Designing a minibinder against an AraC family regulator

The target is an AraC family transcriptional regulator from Enterobacterales, possibly just one domain of it. Its binding site is mostly helical, with aromatic side chains set among charged and polar ones.

Target sequence: MDAFAYTLAILYYENFKNAYRSEQGYIKKDVLIKDILFYLNNNYREKITLEQLSKKFRASVSYICHEFTKEYRISPINYVIQRRMTEAKWSLTNTELSQAEISWRVGYENVDHFAKLFLRHVGCSPSDYRRQFKNCFAEQEILSEFPQPVSLVG

Starting binder, 87 residues: MSKEEFKELFEAALEIVTIVEEDPEQEDRYPEALPYLGRAGRAAARNANSPEYSSDFIRNVFFAYDLYQDGQKRLLIATLKSLIDSL

Here is the predicted structure of the unmutated complex.
Amino acid sequence: MDAFAYTLAILYYENFKNAYRSEQGYIKKDVLIKDILFYLNNNYREKITLEQLSKKFRASVSYICHEFTKEYRISPINYVIQRRMTEAKWSLTNTELSQAEISWRVGYENVDHFAKLFLRHVGCSPSDYRRQFKNCFAEQEILSEFPQPVSLVG
Amino acid sequence: MSKEEFKELFEAALEIVTIVEEDPEQEDRYPEALPYLGRAGRAAARNANSPEYSSDFIRNVFFAYDLYQDGQKRLLIATLKSLIDSL
């Protein structure tokens, strides 16, 4: 992407965001829930509590949980866990990082806690997952499970 | 895989998942999204170390595939839109 065009897009976004926030009293719910998702997507590696979200977004914990779950069919905290587990799956299959390193990178200080959460949410241990799925997207068996791809060029 | 090719895959998957989320009678079409997401996932894996794509982009393609497998249609729609907008 052209650096000039990228700079213009950033400036446009910041000006739009400021103007929108000054008018937010009318469209508060839809903006709030999307802003929460955006925040979680960019901060899931950090410690996140419902109290932090409540303070940051100036809404009660009950309201945030209810409206986020209504929109996305998952609680904000469970979304963070799912996002972390997906990142862990990617790391297990595409890197040689140890379980301790992966745990730390996705936001868990205690690798034993990470392993228990992984087992609960994924259905197998991190070691078993790595053994079963390492390079699975490059394996021919995985390719045979998908229908023949539609040509994108033609 | 080019950015335009990724975008076409995401748009095809997005269309299918959106239809299915809006109309429960079309649930049997949900698997039609899989070929597009699988091809995007394989291409993302092959480009994991390429400077053309940020690590966040690669990881979000994987996240979309994982959301599909878990049946998380609303999150998948949001993720696909974000992926398309990033290209």

Much of the starting interface comes from the binder's helix 3, with further contacts from its other helices. Every complex here is a computed model, so every binding outcome is a prediction rather than a measurement. Each round mutates the best design so far and is judged against it, and mutations always refer to the binder.

1. The first round combines p.Ala48Phe + p.Arg59Thr. Loop residue Ala48 grazes target Trp90, while Arg59 in helix 3 lies against that ring and forms a salt bridge with target Glu87, close to the like charge of target Arg45. The modelled interface is essentially unchanged, so the starting design stays. In a shifted pose, Phe48 meets target Trp90 and Thr95, Thr59 hydrogen-bonds to target Arg83, and binder Asp56 pairs with target Arg45. These gains may be offset by costs such as the lost salt bridge.

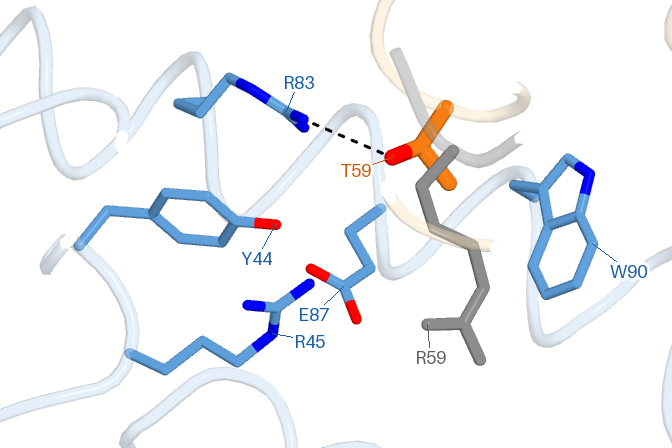
The p.Arg59Thr mutation, with the old side chain gray, the new one orange, and target residues including Arg45, Arg83, Glu87 and Trp90 blue. Each close-up shows one of several predicted models, with close polar atoms joined by dashes; the text goes by what most predictions agree on, which may be fewer bonds.

2. In helix 4, p.Leu75Trp enlarges a residue resting against target Tyr72 and Tyr79. The modelled interface deteriorates sharply, and leucine is retained. No reliable pose emerges, so there are no new contacts to inspect, but the bulky indole ring plausibly cannot fit where leucine does.

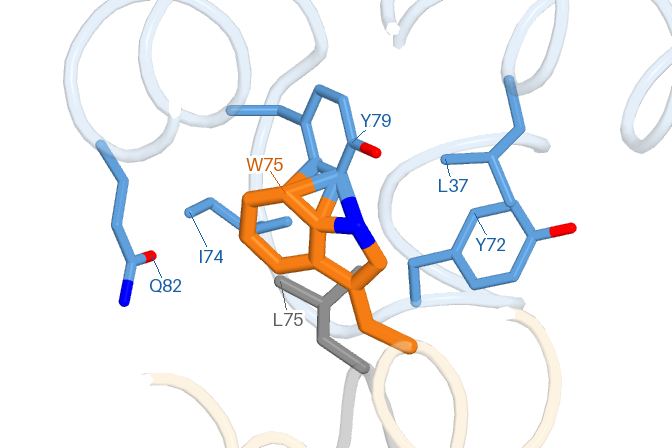
The p.Leu75Trp mutation beside target Leu37, Tyr72, Ile74 and Tyr79.

3. Next comes p.Arg42Thr + p.Leu67Thr. Arg42 in helix 2 brushes target Phe137, Leu143 and Phe146, and Leu67 in helix 3 just reaches target Gln82. The modelled interface improves, and both mutations are carried forward. The binder shifts, leaving Thr42 and Thr67 in faint contact with target Ala138 and Gln82 respectively, while binder Asp70 loses its hydrogen bond to that glutamine. Smaller side chains may let the helices settle better, though this round cannot apportion the credit.

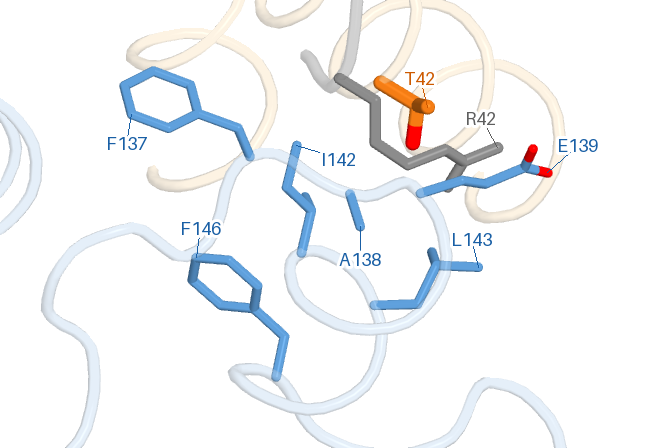
The p.Arg42Thr mutation near target Phe137, Ala138, Leu143 and Phe146.

4. This round tests p.Gln72Thr + p.Arg74Glu. Binder Gln72, in a loop, hydrogen-bonds to target Gln82. Arg74 in helix 4 bonds to the backbone of target Lys70 and Glu71 while lying against positively charged target Arg73. The modelled interface deteriorates, and the pair is dropped. The pose moves, with Thr72 bonding to the backbone of target Tyr72 and Glu74 forming a salt bridge with target Arg73. Glutamate cannot donate hydrogen bonds to backbone carbonyls as arginine can, and the original bonds of the two residues may be worth more than their replacements.

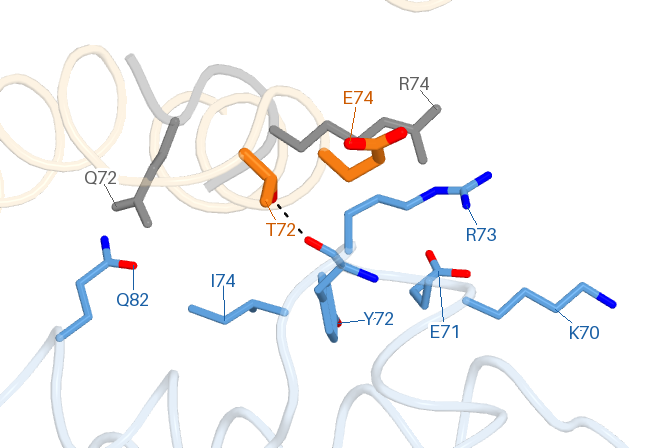
The p.Gln72Thr + p.Arg74Glu mutations with target Lys70, Glu71, Tyr72, Arg73 and Gln82.

5. With p.Tyr68Leu, the mutation falls on a helix 3 residue that has no persistent contact with the target. Here the modelled interface deteriorates, so tyrosine stays. Leucine makes no lasting contact either, although the pose shifts, and direct contacts do not explain the result.

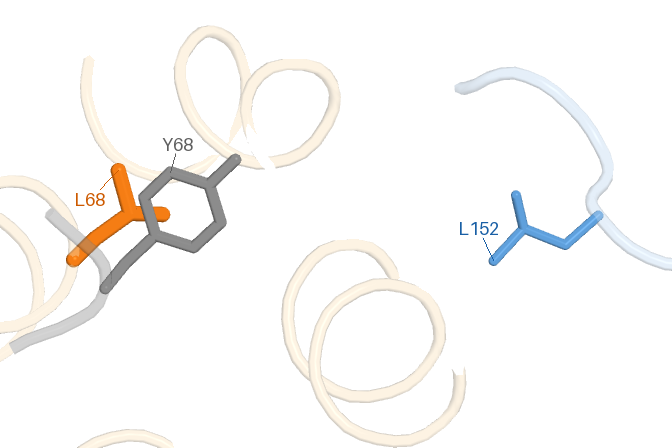
The p.Tyr68Leu mutation, shown with target Leu152.

6. Also in helix 3, p.Thr67Asn replaces a residue that skims target Gln82. A large deterioration of the modelled interface follows, and threonine is kept. Asn67 hydrogen-bonds to target Gln82, but the binder moves and its own Gln72 loses that partner. The new bond may compete with a more useful arrangement.

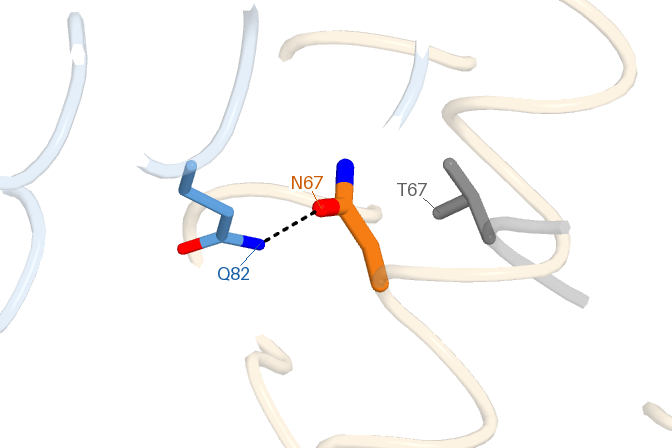
The p.Thr67Asn mutation next to target Gln82.

7. The single mutation p.Arg59Gln removes the charge that pairs with target Glu87 and sits near target Arg45, on a side chain also touching target Trp90. The modelled interface improves, making this the best design so far. Gln59 still lies against target Glu87 and Trp90, and in the adjusted pose binder Asp56 forms a salt bridge with target Arg45. Relief of charge repulsion probably helps. Round 1 also removes this charge, without a net gain, so side-chain shape or the accompanying Phe48 may matter too.

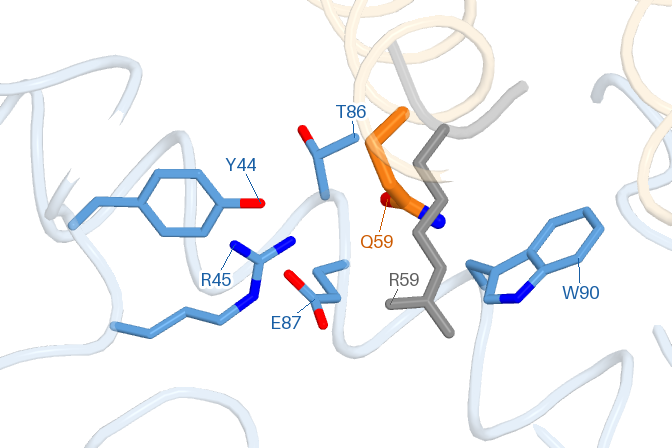
The p.Arg59Gln mutation among target Tyr44, Arg45, Glu87 and Trp90.

8. In p.Phe63Asp + p.Leu75Thr, two hydrophobic residues become polar. Phe63 in helix 3 nestles among target Tyr79, Gln82, Arg83 and Thr86, and Leu75 in helix 4 leans on the same tyrosine. The modelled interface deteriorates severely, and neither mutation is kept. The binder can no longer be placed with confidence. Lost nonpolar packing and the cost of burying a carboxylate are likely causes, though the two mutations are not separated here.

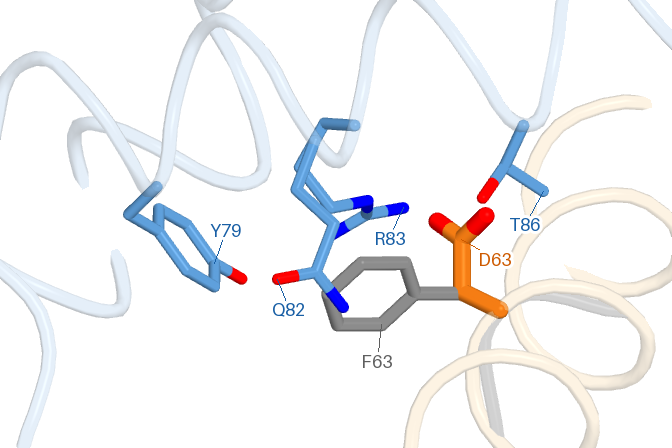
The p.Phe63Asp mutation, overlaid on the earlier design's pose, with target Tyr79, Gln82, Arg83 and Thr86.

9. In helix 2, p.Gly38Lys adds a long, charged side chain where glycine has no regular target partner. The modelled interface holds level, and glycine remains. Lys38 only grazes target Leu143 and Ser144, probably staying mostly in solvent.

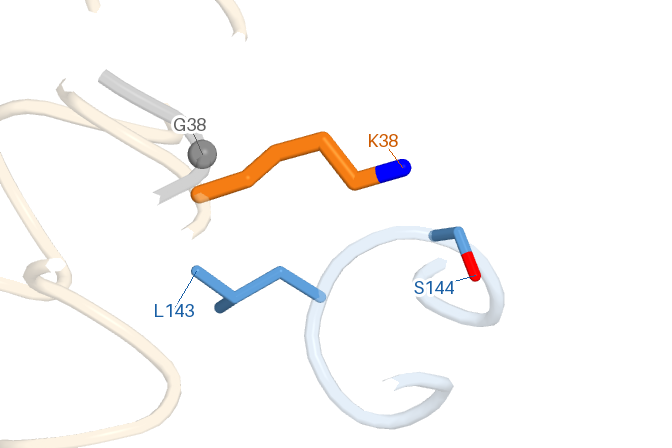
The p.Gly38Lys mutation near target Leu143 and Ser144.

10. The mutation p.Thr42Arg restores the original helix 2 residue, at a point where Thr42 has no stable target contact. Little changes in the modelled interface, so threonine stays. Arg42 lies against target Gln140 without evident benefit. This suggests that position 67 accounts for the gain in round 3, although the background now includes Gln59.

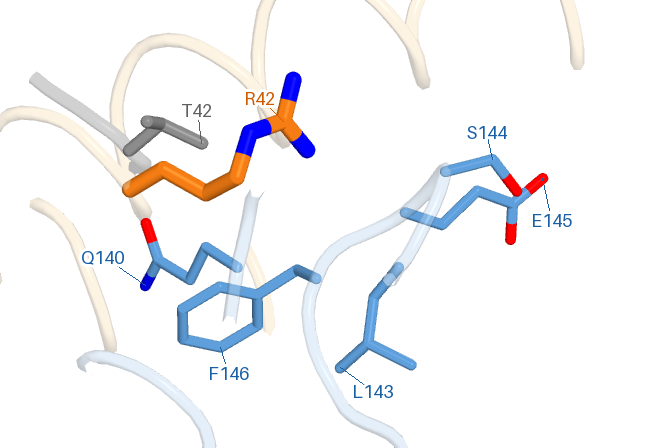
The p.Thr42Arg mutation with target Gln140, Leu143 and Phe146.

11. With p.Ala48Asp, a negative charge enters the loop where alanine now rests on target Trp90. The modelled interface is about the same, and alanine is retained. Asp48 keeps that contact, while binder Phe62 gains target Phe137 and binder Leu75 gains target Tyr72. The position may be exposed enough for a carboxylate to remain hydrated.

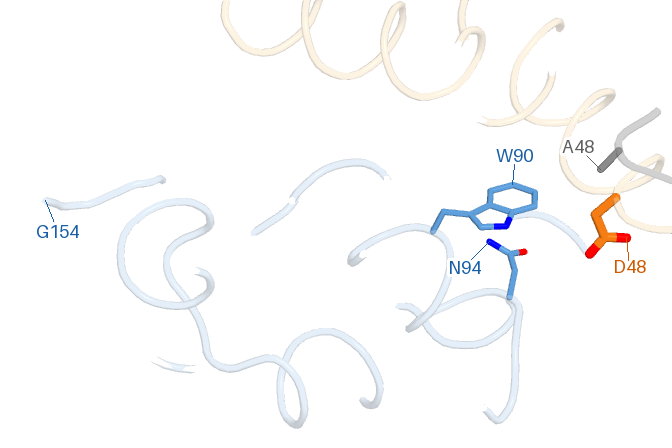
The p.Ala48Asp mutation beside target Trp90 and Asn94.

12. In helix 4, p.Ser82Ile replaces a small polar residue that has no consistent contact with the target. The modelled interface improves, and the mutation joins the best design so far. Ile82 reaches target Asn41, and binder Leu75 picks up target Tyr72. The larger, branched side chain probably extends the packed surface along this edge of the site.

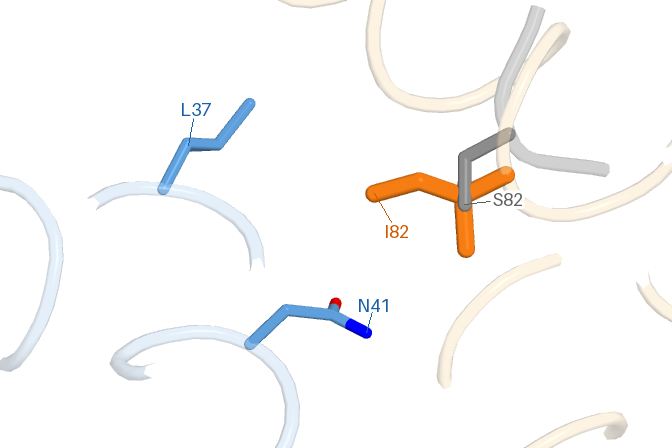
The p.Ser82Ile mutation with target Leu37 and Asn41.

13. The mutation p.Phe63Gln puts a neutral amide in place of the helix 3 ring that contacts target Tyr79, Gln82, Arg83 and Thr86. The modelled interface deteriorates greatly, so phenylalanine stays. Gln63 touches target Arg83 and hydrogen-bonds to target Thr86 but loses the other two partners, and binder Arg74 loses its bonds to the target backbone. New helix 4 contacts with target Leu37 and Phe38 do not compensate. The broad nonpolar ring appears to fill this surface in a way a flexible amide cannot.

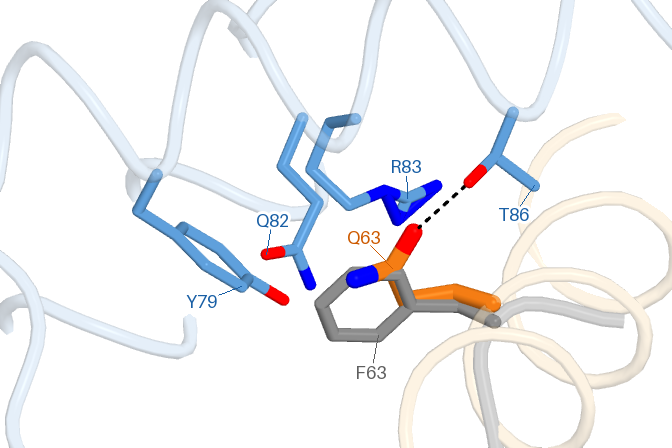
The p.Phe63Gln mutation among target Tyr79, Gln82, Arg83 and Thr86.

14. Two helix 3 residues change in p.Gln59Tyr + p.Asp70Ala. Gln59 lies against target Glu87, and Asp70 only brushes target Gln82. The modelled interface neither improves nor deteriorates appreciably, and the pair is set aside. Tyr59 contacts target Glu87 and Trp90, while Ala70 has no regular partner. Position 59 seems to accept another uncharged residue, though opposing effects could be cancelling.

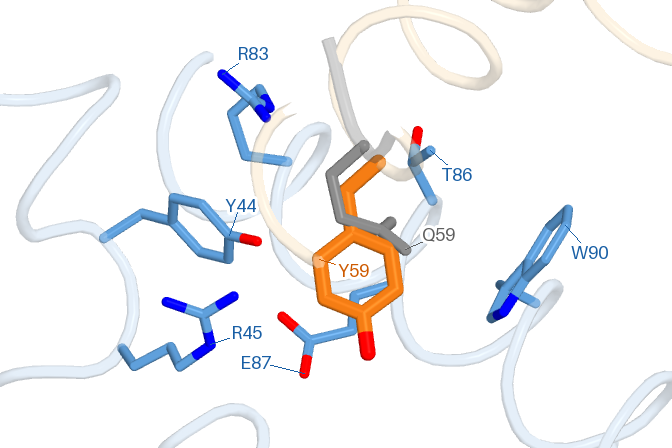
The p.Gln59Tyr mutation near target Arg45, Arg83, Glu87 and Trp90.

15. The mutation p.Thr67Ser trims a methyl group from a helix 3 residue in light contact with target Gln82. This leaves the modelled interface much as it was, and threonine remains. Ser67 makes no lasting target contact. Taken with leucine and asparagine, this suggests that small size matters more here than touching the target.

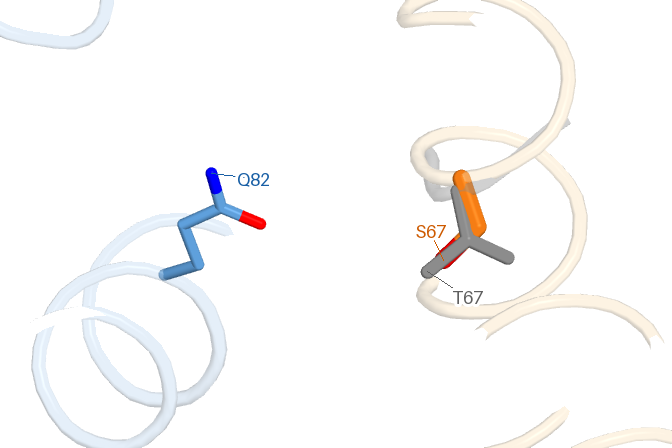
The p.Thr67Ser mutation beside target Gln82.

16. In p.Phe63Ile + p.Asp70Val, two helix 3 positions receive branched hydrophobic residues. Phe63 sits against target Tyr79, Gln82, Arg83 and Thr86, while Asp70 skims that glutamine. The modelled interface deteriorates steeply, and both mutations are discarded. Ile63 retains only target Arg83 and Thr86, Val70 finds no steady partner, and binder Arg74 again loses its bonds to the target backbone. Hydrophobicity alone seems insufficient at position 63, although valine, a poor helix former, may share the blame.

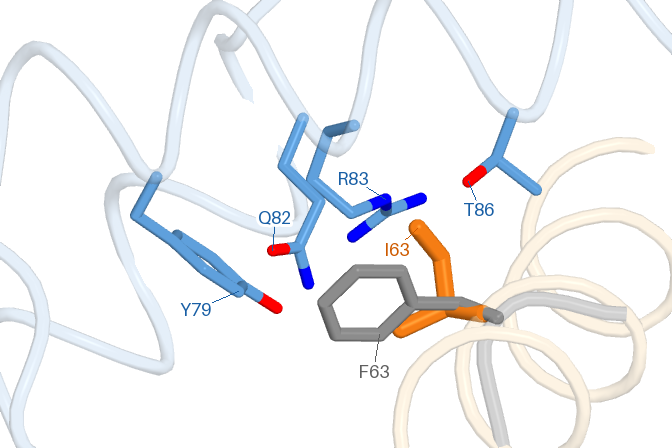
The p.Phe63Ile mutation with target Tyr79, Gln82, Arg83 and Thr86.

17. The mutation p.Ile58Val shortens a helix 3 residue that now only grazes target Trp90. The modelled interface shows no clear change, and isoleucine is kept. Valine maintains the same light touch, so the extra carbon probably contributes little.

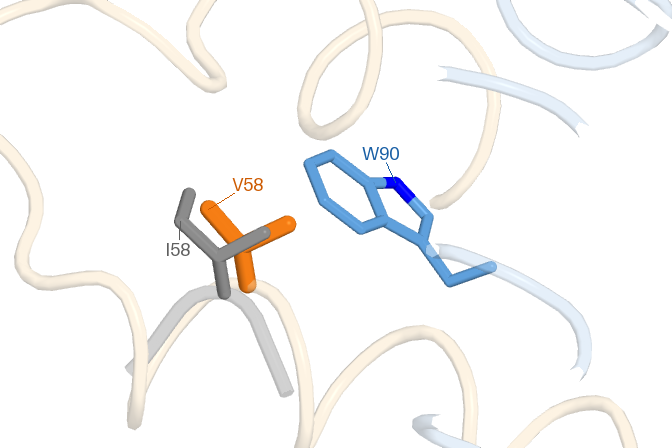
The p.Ile58Val mutation next to target Trp90.

The best design overall is the one from round 12, carrying p.Arg42Thr + p.Arg59Gln + p.Leu67Thr + p.Ser82Ile. Its modelled interface improves greatly on the starting one and is predicted with confidence.

Final binder sequence: MSKEEFKELFEAALEIVTIVEEDPEQEDRYPEALPYLGRAGTAAARNANSPEYSSDFIQNVFFAYDTYQDGQKRLLIATLKILIDSL

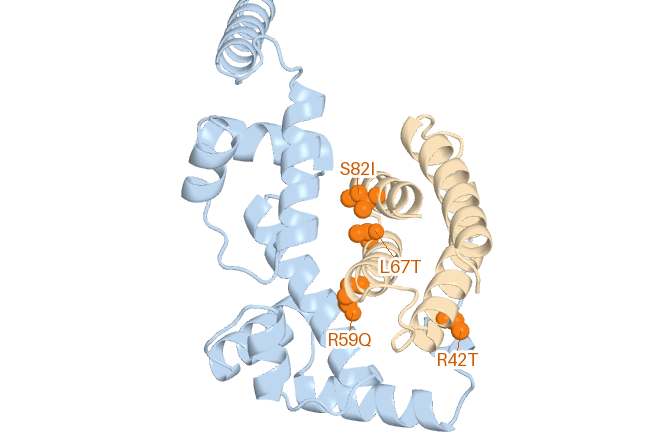
The whole final complex, with the target pale blue, the binder pale orange, and side chains that differ from the start as orange spheres.

For this target, the predictions favor a binder anchored by Phe63, whose ring spans target Tyr79, Gln82, Arg83 and Thr86. In helix 4 they favor a leucine-sized side chain at position 75 against target Tyr72, Ile74 and Tyr79, and isoleucine over serine at position 82 against target Asn41. Binder Gln72 and Arg74, tested only together, appear worth keeping for their hydrogen bonds. Binder position 59 does well with neutral glutamine, alongside a salt bridge from binder Asp56 to target Arg45, and position 67 suits a small residue such as threonine or serine.

Other contacts support the model but remain untested. Binder Asn60 bonds to target Arg83, binder Asp66 engages target Thr86 and Lys89, and binder Phe62 and Tyr65 between them cover target Trp90 and Phe146. Binder positions 38, 42, 48 and 58 appear tolerant of the substitutions tried.

The predictions argue against replacing the binder's ring at position 63, and against tryptophan at 75, asparagine at 67 or leucine at 68. They also discourage adding a hydrogen bond or salt bridge at the expense of packing and bonds already in place.